# Side-chain changes in a minibinder against ribonuclease P protein

The target was the protein component of ribonuclease P from Gammaproteobacteria.

Target sequence: MNSKQESVAHPETPSSYQQASNDFPKSNRLLTPNSYSHVFANAERFANRNWTLIVRPNEQDYPRLGLAIAKKQLQRAVWRNRVKRIAREAFRSHKQELSGYDIVVLGRKGMQDIDNKTLFDSFLHLIRKIQKSNLKTRPSKKRDAQNSKGNN

Starting binder sequence: DEEEEEERRRERRARRLAALAQRFVRIVLDFIFDPDDGSVDRRAREVRGEYRRLKKELDEEPDEELKKELKKRADFLIELFEEFIDDEEEEEQ

The two are predicted to dock like this:
């Protein structure tokens, strides 16, 4: 076994440029309580059996993710951390599809019993719903008359 | 002049309503981010009370477009909150 075998972690080489942009820097994160409040103040809900995503256009050319996996929904920290990890992975590998949106992820009770692939695929299902929604192309100028500068 | 005074009144009402709406956002977020045990029923009453207060203030707003927009946002938050506190049990029946 030589060092070339260790690059087998790149069996998806044709998508490696998408994986190279698959980092999760601070610019892709909601970092402050005000940024979460801004999202919730004027958002749309995209939900399925496993996930609820709270989504607001951000008028940028990149997406941002915030996580709000509540203790009352998933009482063990290991459960919450696993769900957060899956959400981050789905997000960072699909940032182009989510460009222009701020997204807050809520969990659902019972997610601890659902396997990684199912959780991941159900997140992607919501990514596609968001893409098809035309939400970021709708007029919204009136909603921020007193907050036109934004809270970030 | 009378037109400028009316404009100032509109601005004051709009600011007051925006502050009420922002407080409602904060109350919902405080519930979501800072869950606790034995106070869920009290927190739910507080959230529902604030929703009713905001809706009452909005019903009195003469600016129909502002009223419609803020009612839409308030209704979104209360529906999200109610779904959040209902567990994933079947609600369709």
């Amino acid at each position: 076994m030589n060092s070339k075998q260790e690059s087998v972690a790149h069996p998806e080489t044709p998508s490696s440029y998408q994986q190279a942009s698959n980092d999760f820097p601070k610019s892709n994160r909601l970092l402050t309580p005000n940024s979460y409040s801004h999202v919730f103040a004027n958002a749309e809900r995209f939900a399925n059996r496993n996930w609820t995503l709270i989504v607001r256009p951000n008028e940028q050319d990149y997406p941002r993710l915030g996580l709000a996996i509540a203790k009352k929904q998933l009482q063990r920290a290991v459960w919450r951390n696993r769900v957060k990890r899956i959400a981050r992975e789905a997000f960072r590998s699909h940032k182009q599809e989510l460009s222009g949106y701020d997204i807050v992820v809520l969990g659902r009770k019972g997610m601890q019993d659902i396997d990684n692939k199912t959780l991941f695929d159900s997140f992607l299902h919501l990514i596609r719903k968001i893409q098809k929604s035309n939400l970021k192309t709708r007029p919204s100028k009136k909603r921020d008359a007193q907050n036109s500068k934004g809270n970030n | 002049d009378e037109e400028e005074e009316e404009e100032r009144r509109r601005e004051r009402r709009a600011r007051r309503l925006a502050a009420l709406a922002q407080r409602f956002v904060r109350i919902v977020l405080d519930f979501i981010f800072d869950p606790d045990d034995g106070s869920v029923d009290r927190r739910a009453r507080e959230v529902r009370g604030e929703y009713r207060r905001l809706k009452k203030e909005l019903d009195e707003e003469p600016d129909e477009e502002l009223k419609k927009e803020l009612k839409k946002r308030a209704d979104f938050l209360i529906e999200l909150f109610e779904e959040f506190i209902d567990d994933e049990e079947e609600e369709e029946q």

Every structure and every effect of a sequence change was inferred by computational prediction, not measured.

## Helix 1 of the binder

Round 1 tested A21H, and predicted affinity fell. The binder's Ala21, in helix 1, had made no consistent contact with the target. The larger histidine reached the target's Ala41, but the binder shifted as a whole. Its Val25 lost Ala41, and its Leu29 left the target's Ser37 and Phe40 while picking up Pro33. The binder's Ile32 also gained a contact with the target's Ala68, and its Asp41 formed a salt bridge with the target's Lys72. These additions apparently did not make up for unseating the two hydrophobic side chains, so the starting sequence remained the working design.

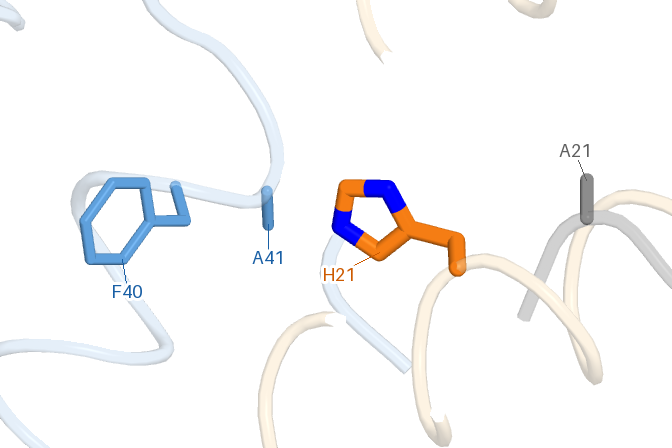
A21H near the target's Phe40 and Ala41, with the old binder laid onto the new pose, the old side chain in gray, the new one in orange and target residues in blue. Dashes in these pictures mark polar contacts in a single prediction; some don't hold up in repeat predictions, and the text doesn't count them.

With F31E in round 2, computed binding went down sharply. The binder's Phe31 had only grazed the target's Lys72, and a glutamate there might have been expected to pair with the lysine. Instead, the variant could not be placed reliably on the target. So light a contact does not explain so large a loss. The ring may have helped hold the binder's own fold together, a job for which a charged side chain is poorly suited.

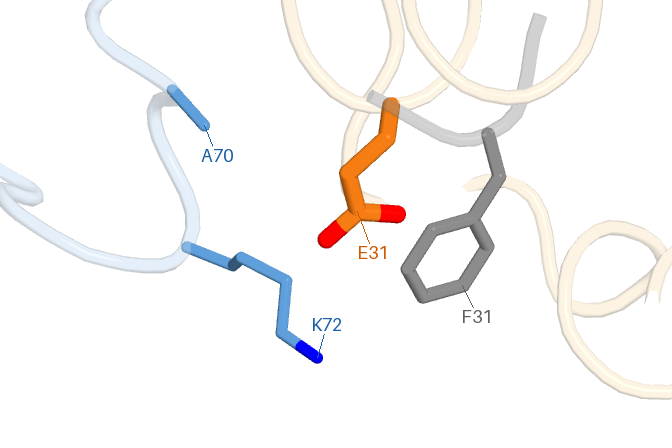
F31E beside the target's Ala70 and Lys72, with the variant laid onto the earlier design's pose.

Round 3 made the change F33V and left predicted binding essentially unchanged. The binder's Phe33 had rested against the target's Tyr36 and Ala68, whereas the shorter valine just brushed Ala68 and Ala70. Next door, the binder's Ile32 gained a contact with the target's Leu106, which may have offset the loss. A small nonpolar side chain seemed able to stand in for the ring, but it offered no advantage and was not kept.

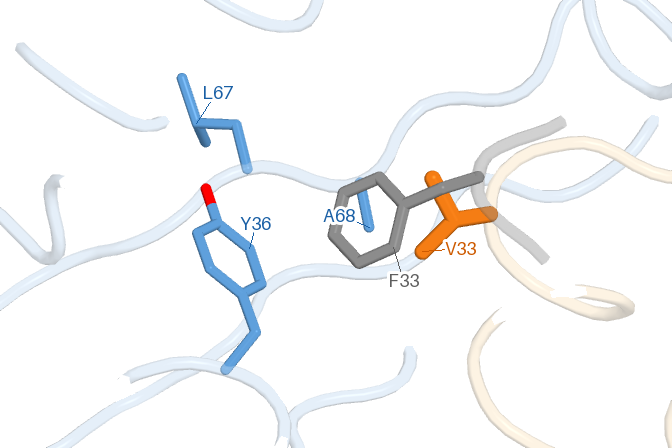
F33V with the target's Tyr36, Leu67 and Ala68.

## Helix 3 and position 33 of the binder

The round 4 variant, F84H, ranked far lower than the working design. In helix 3, the binder's Phe84 had lain against Ala70, Lys72 and Gln73, all in a loop of the target. With histidine, no dependable binding arrangement emerged. Lysine and glutamine have polar tips, but their stems offer nonpolar surface that a phenyl ring can cover. The smaller, more polar imidazole was probably a poor match for that surface.

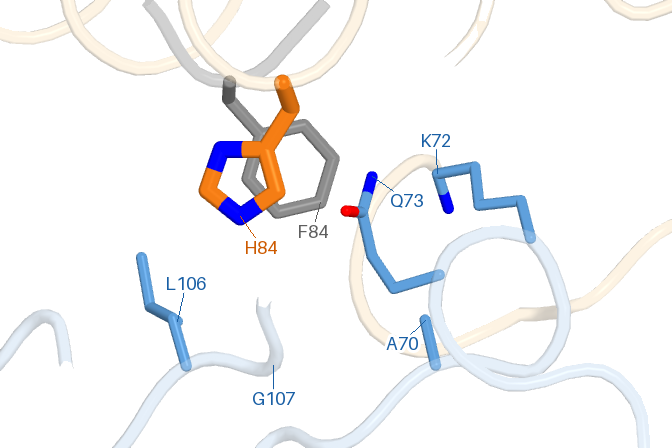
F84H among the target's Ala70, Lys72, Gln73, Leu106 and Gly107.

Predicted affinity dropped steeply with R73K in round 5. The binder's Arg73, earlier in helix 3, had leaned on Asn42 in a target loop, and the lysine variant had no trustworthy placement. Because lysine keeps the positive charge, charge alone was evidently not enough. Arginine is longer and ends in a flat guanidinium group that can lie along an amide, and either feature may have mattered.

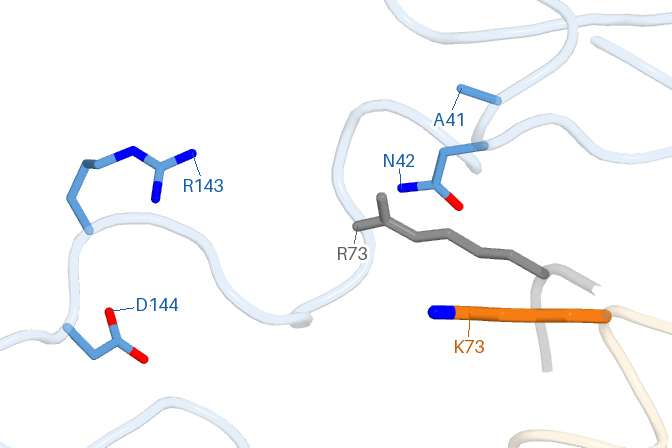
R73K with the target's Ala41, Asn42, Arg143 and Asp144.

In round 6, R73Q also greatly reduced predicted binding. Glutamine offered a flat, polar end of its own, though on a shorter and uncharged side chain. The position of the binder again became uncertain, so nothing could be identified that replaced the arginine's contact with the target's Asn42. Hydrogen-bonding ability by itself did not appear to satisfy this site.

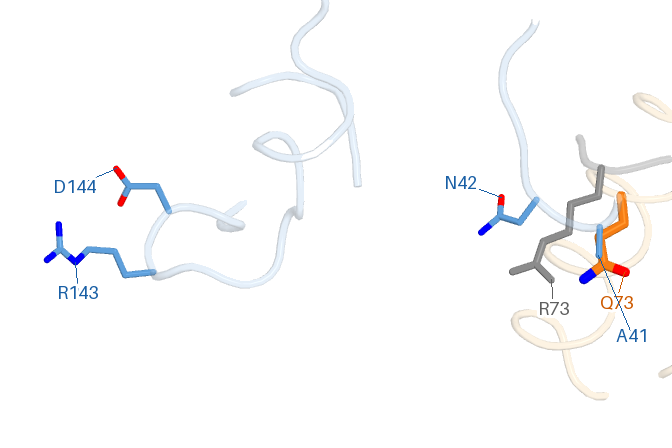
R73Q with the target's Ala41, Asn42, Arg143 and Asp144.

Round 7 returned to helix 1 with F33Y, for which predicted affinity was much lower. The tyrosine met the target's Tyr36 and Ala68 just as the phenylalanine had, and the binder's Asp87 even gained a backbone hydrogen bond to the target's Lys109. The contacts therefore did not explain the fall. Since valine had been tolerated, one possible reading is that the site accepted a smaller nonpolar group but not the extra length or polarity of a hydroxyl.

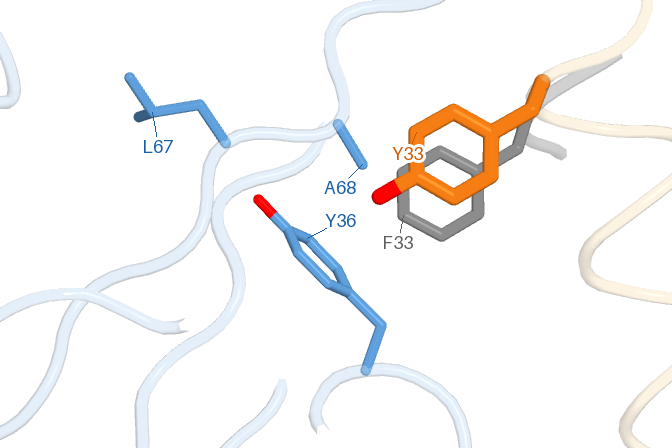
F33Y with the target's Tyr36, Leu67 and Ala68.

Computed binding went up in round 8 with E88G. The binder's Glu88, near the end of helix 3, had lain against the target's Lys109 without forming a salt bridge. Glycine made no lasting contact, while the neighboring Asp87 of the binder gained one with the target's Arg108. Removing an acid beside a lysine would not usually be expected to help. Glycine may have loosened the end of the helix and let Asp87 settle against this basic loop. E88G was carried forward into the working design.

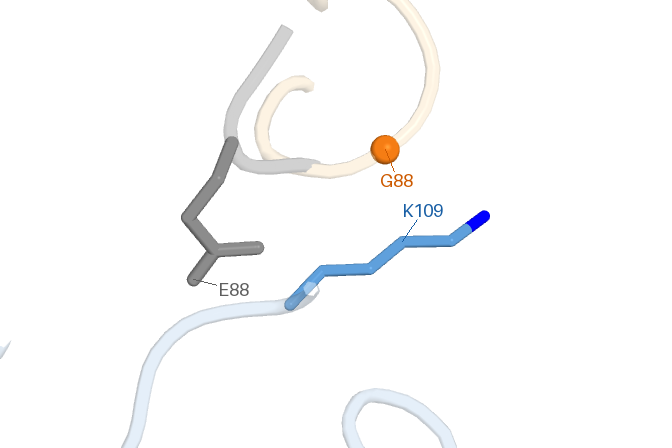
E88G near the target's Lys109, with the old binder laid onto the new pose.

R73Y, added to that design in round 9, ranked far lower. Where the binder's arginine had touched the target's Asn42, tyrosine supplied a large, flat ring, yet the complex could not be modelled with confidence. Size and flatness did not seem sufficient either, perhaps because a rigid, uncharged ring cannot reach a partner the way a flexible arginine does.

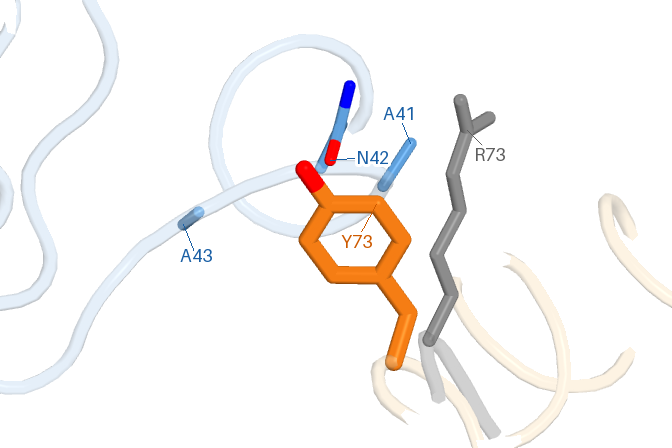
R73Y near the target's Ala41, Asn42 and Ala43, with the variant laid onto the earlier design's pose.

Round 10 tried R73I, and predicted affinity fell heavily. Isoleucine is short, branched and wholly nonpolar, and once more the binder had no well-defined place on the target. If the arginine had merely provided hydrophobic surface near the target's Asn42, isoleucine might have replaced it. The result suggested that its reach or its terminal group was needed.

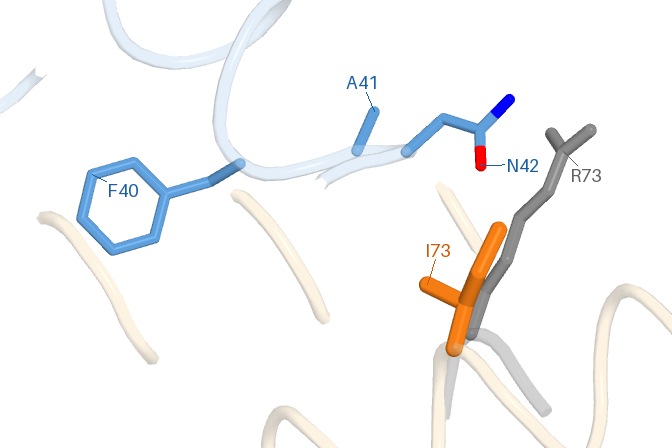
R73I near the target's Phe40, Ala41 and Asn42, with the variant laid onto the earlier design's pose.

In round 11, F84H was repeated in the design carrying E88G, and computed binding went down by a wide margin. This time the complex was defined well enough to inspect. Of the phenylalanine's three partners on the target, histidine kept Gln73 and lost Ala70 and Lys72. Lys72 also lost its backbone hydrogen bonds with the binder's Phe31 and Asp34, along with its packing against Phe31. This suggested that the ring at position 84 helped hold the target loop where other parts of the binder could meet it.

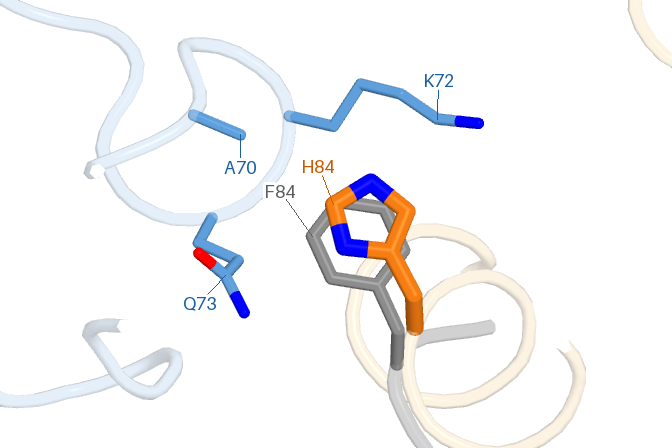
F84H with the target's Ala70, Lys72 and Gln73.

## The binder's loop and the adjoining helix 1

Round 12 introduced P35A, and predicted affinity rose. The binder's Pro35, in the loop after helix 1, had made only glancing contact with the target's Lys71. Alanine had no regular partner, and the backbone hydrogen bond between the binder's Asp34 and the target's Lys72 disappeared, so the contacts did not account for the gain. Releasing proline's constraint on the backbone may have let the loop take a more favorable shape. The working design now carried P35A+E88G.

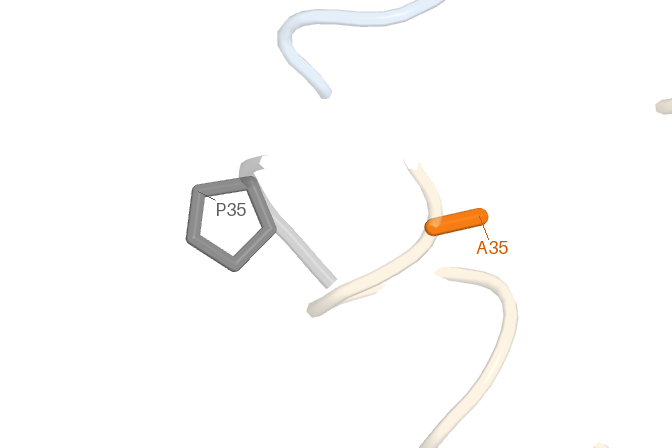
P35A, with the old binder laid onto the new pose and no target residue close enough to be drawn.

Predicted binding was reduced by D36T in round 13. Neither the aspartate nor the threonine at this position in the binder's loop kept any contact with the target, which pointed to an indirect effect. Aspartate often stabilizes turns, and its negative charge may also have suited a target rich in lysine and arginine. The result could not distinguish between these explanations.

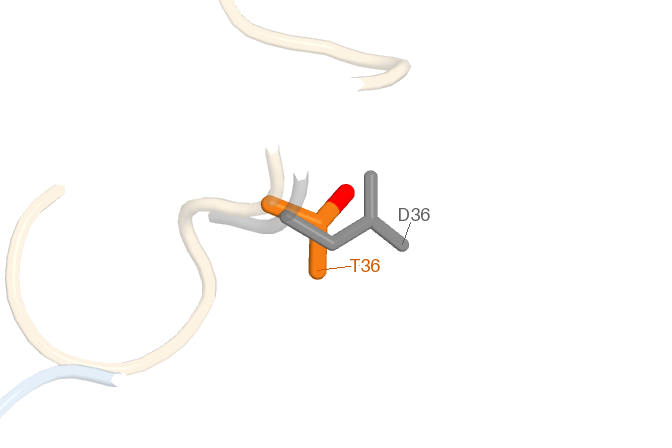
D36T, with no target residue close enough to be drawn.

For L29F in round 14, predicted affinity was far lower. In helix 1, the binder's Leu29 had nestled against Tyr36, Ser37 and Phe40 on a target helix. Phenylalanine kept Tyr36 and reached Pro33, but gave up Ser37 and Phe40. The ring was probably too large or too rigid for the space that leucine filled. A21H had cost Leu29 the same two contacts and had also ranked lower, supporting the idea that this fit mattered.

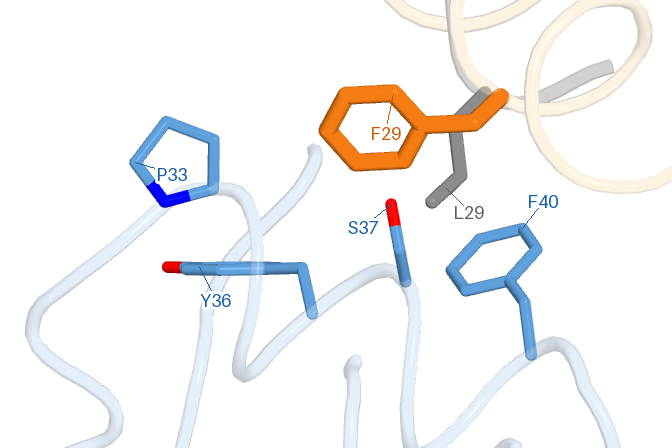
L29F with the target's Pro33, Tyr36, Ser37 and Phe40.

## The middle of the binder's helix 3

Round 15 revisited R73Q, now alongside P35A+E88G, and the variant ranked far below the working design. The glutamine had a defined position this time, touching the target's Ala41 and hydrogen bonding to its backbone, but the arginine's contact with Asn42 was gone. A new hydrogen bond was thus no guarantee of better predicted binding. Lysine, glutamine, tyrosine and isoleucine had all fared badly here, which implied a need for arginine's particular combination of length, shape and charge.

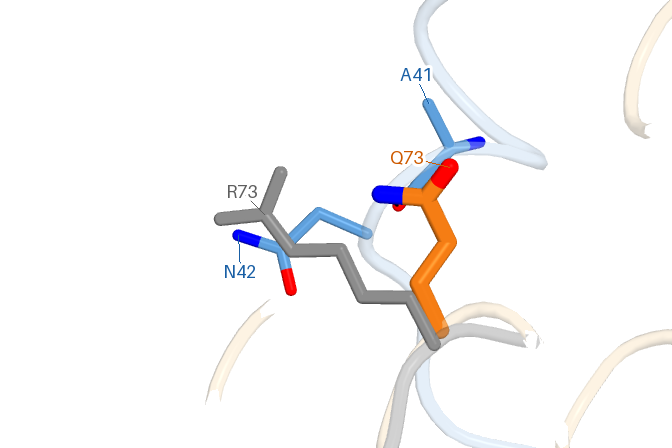
R73Q with the target's Ala41 and Asn42.

L80Y sent computed binding down sharply in round 16. The binder's Leu80 had sat on a hydrophobic patch formed by the target's Phe40, from a helix, and its Ile54 and Leu106, from strands. With tyrosine, the prediction no longer settled on a credible complex. The larger ring probably crowded this patch and brought a hydroxyl into nonpolar surroundings.

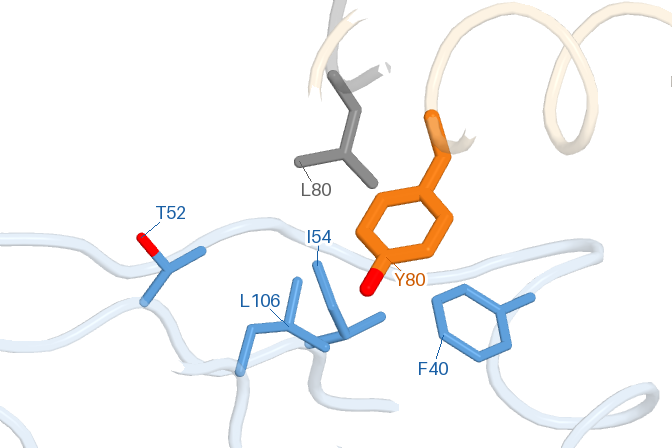
L80Y with the target's Phe40, Thr52, Ile54 and Leu106.

Round 17 tested L80N, and predicted affinity again fell a long way. Asparagine is close to leucine in shape, but it would present an amide to the target's Phe40, Ile54 and Leu106, whose side chains cannot satisfy its hydrogen bonds. This variant also lacked a reliable placement. Together, the two substitutions suggested that the patch called for a nonpolar side chain of about leucine's size.

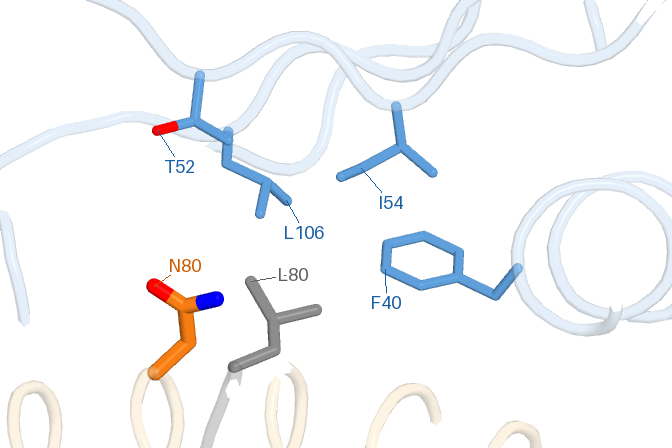
L80N with the target's Phe40, Thr52, Ile54 and Leu106.

## The complex as a whole

The best design was P35A+E88G. It ranked far higher than the starting binder, and its interface was predicted with confidence.

Final binder sequence: DEEEEEERRRERRARRLAALAQRFVRIVLDFIFDADDGSVDRRAREVRGEYRRLKKELDEEPDEELKKELKKRADFLIELFEEFIDDGEEEEQ

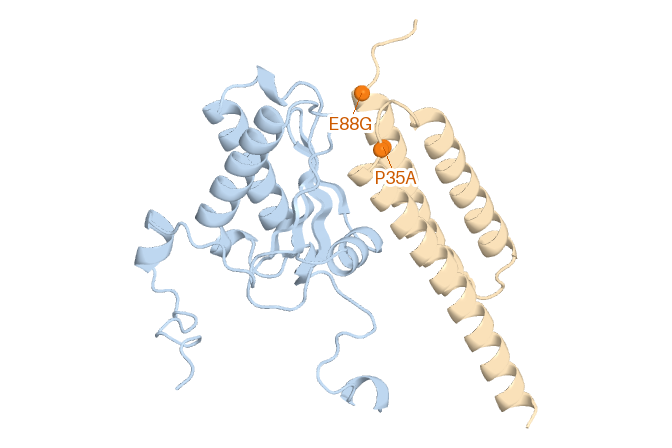
The whole final complex, with the target in pale blue, the binder in pale orange and the side chains that differ from the start as orange spheres.

The predictions favored a binder that covered the target's Phe40 and its surroundings with closely fitted nonpolar side chains. The binder's Leu29, Ile32, Leu77 and Leu80 all met Phe40, with Leu80 extending to Ile54 and Leu106. Around them, the binder's Val25 lay on the target's Ser37 and Ala41, and its Phe76 spanned Ala43, Glu44, Arg45 and Ile54. Polar contacts completed the interface: the binder's Glu83 formed a salt bridge with the target's Arg45, its Asp87 hydrogen bonded to Gln73 and the Lys109 backbone, and its Phe84 and Ile85 made backbone hydrogen bonds to Lys72. Binder positions 25, 32, 76, 77, 83, 85 and 87 were never varied, so their roles rested on the modelled contacts alone.

Among the binder positions tested, the predictions favored leucine at 29 and 80, arginine at 73 beside the target's Asn42, and phenylalanine at 84 against the loop holding Lys72. They also favored keeping Phe31 and Asp36, despite little or no direct contact, and accepted either phenylalanine or valine at 33. They disfavored larger rings in the leucine sites, more polar replacements at 31, 33, 80 and 84, and histidine in place of the small Ala21. The gains in predicted affinity came at the margins, from alanine at 35 and glycine at 88, where a less constrained backbone may have helped while the hydrophobic center stayed intact.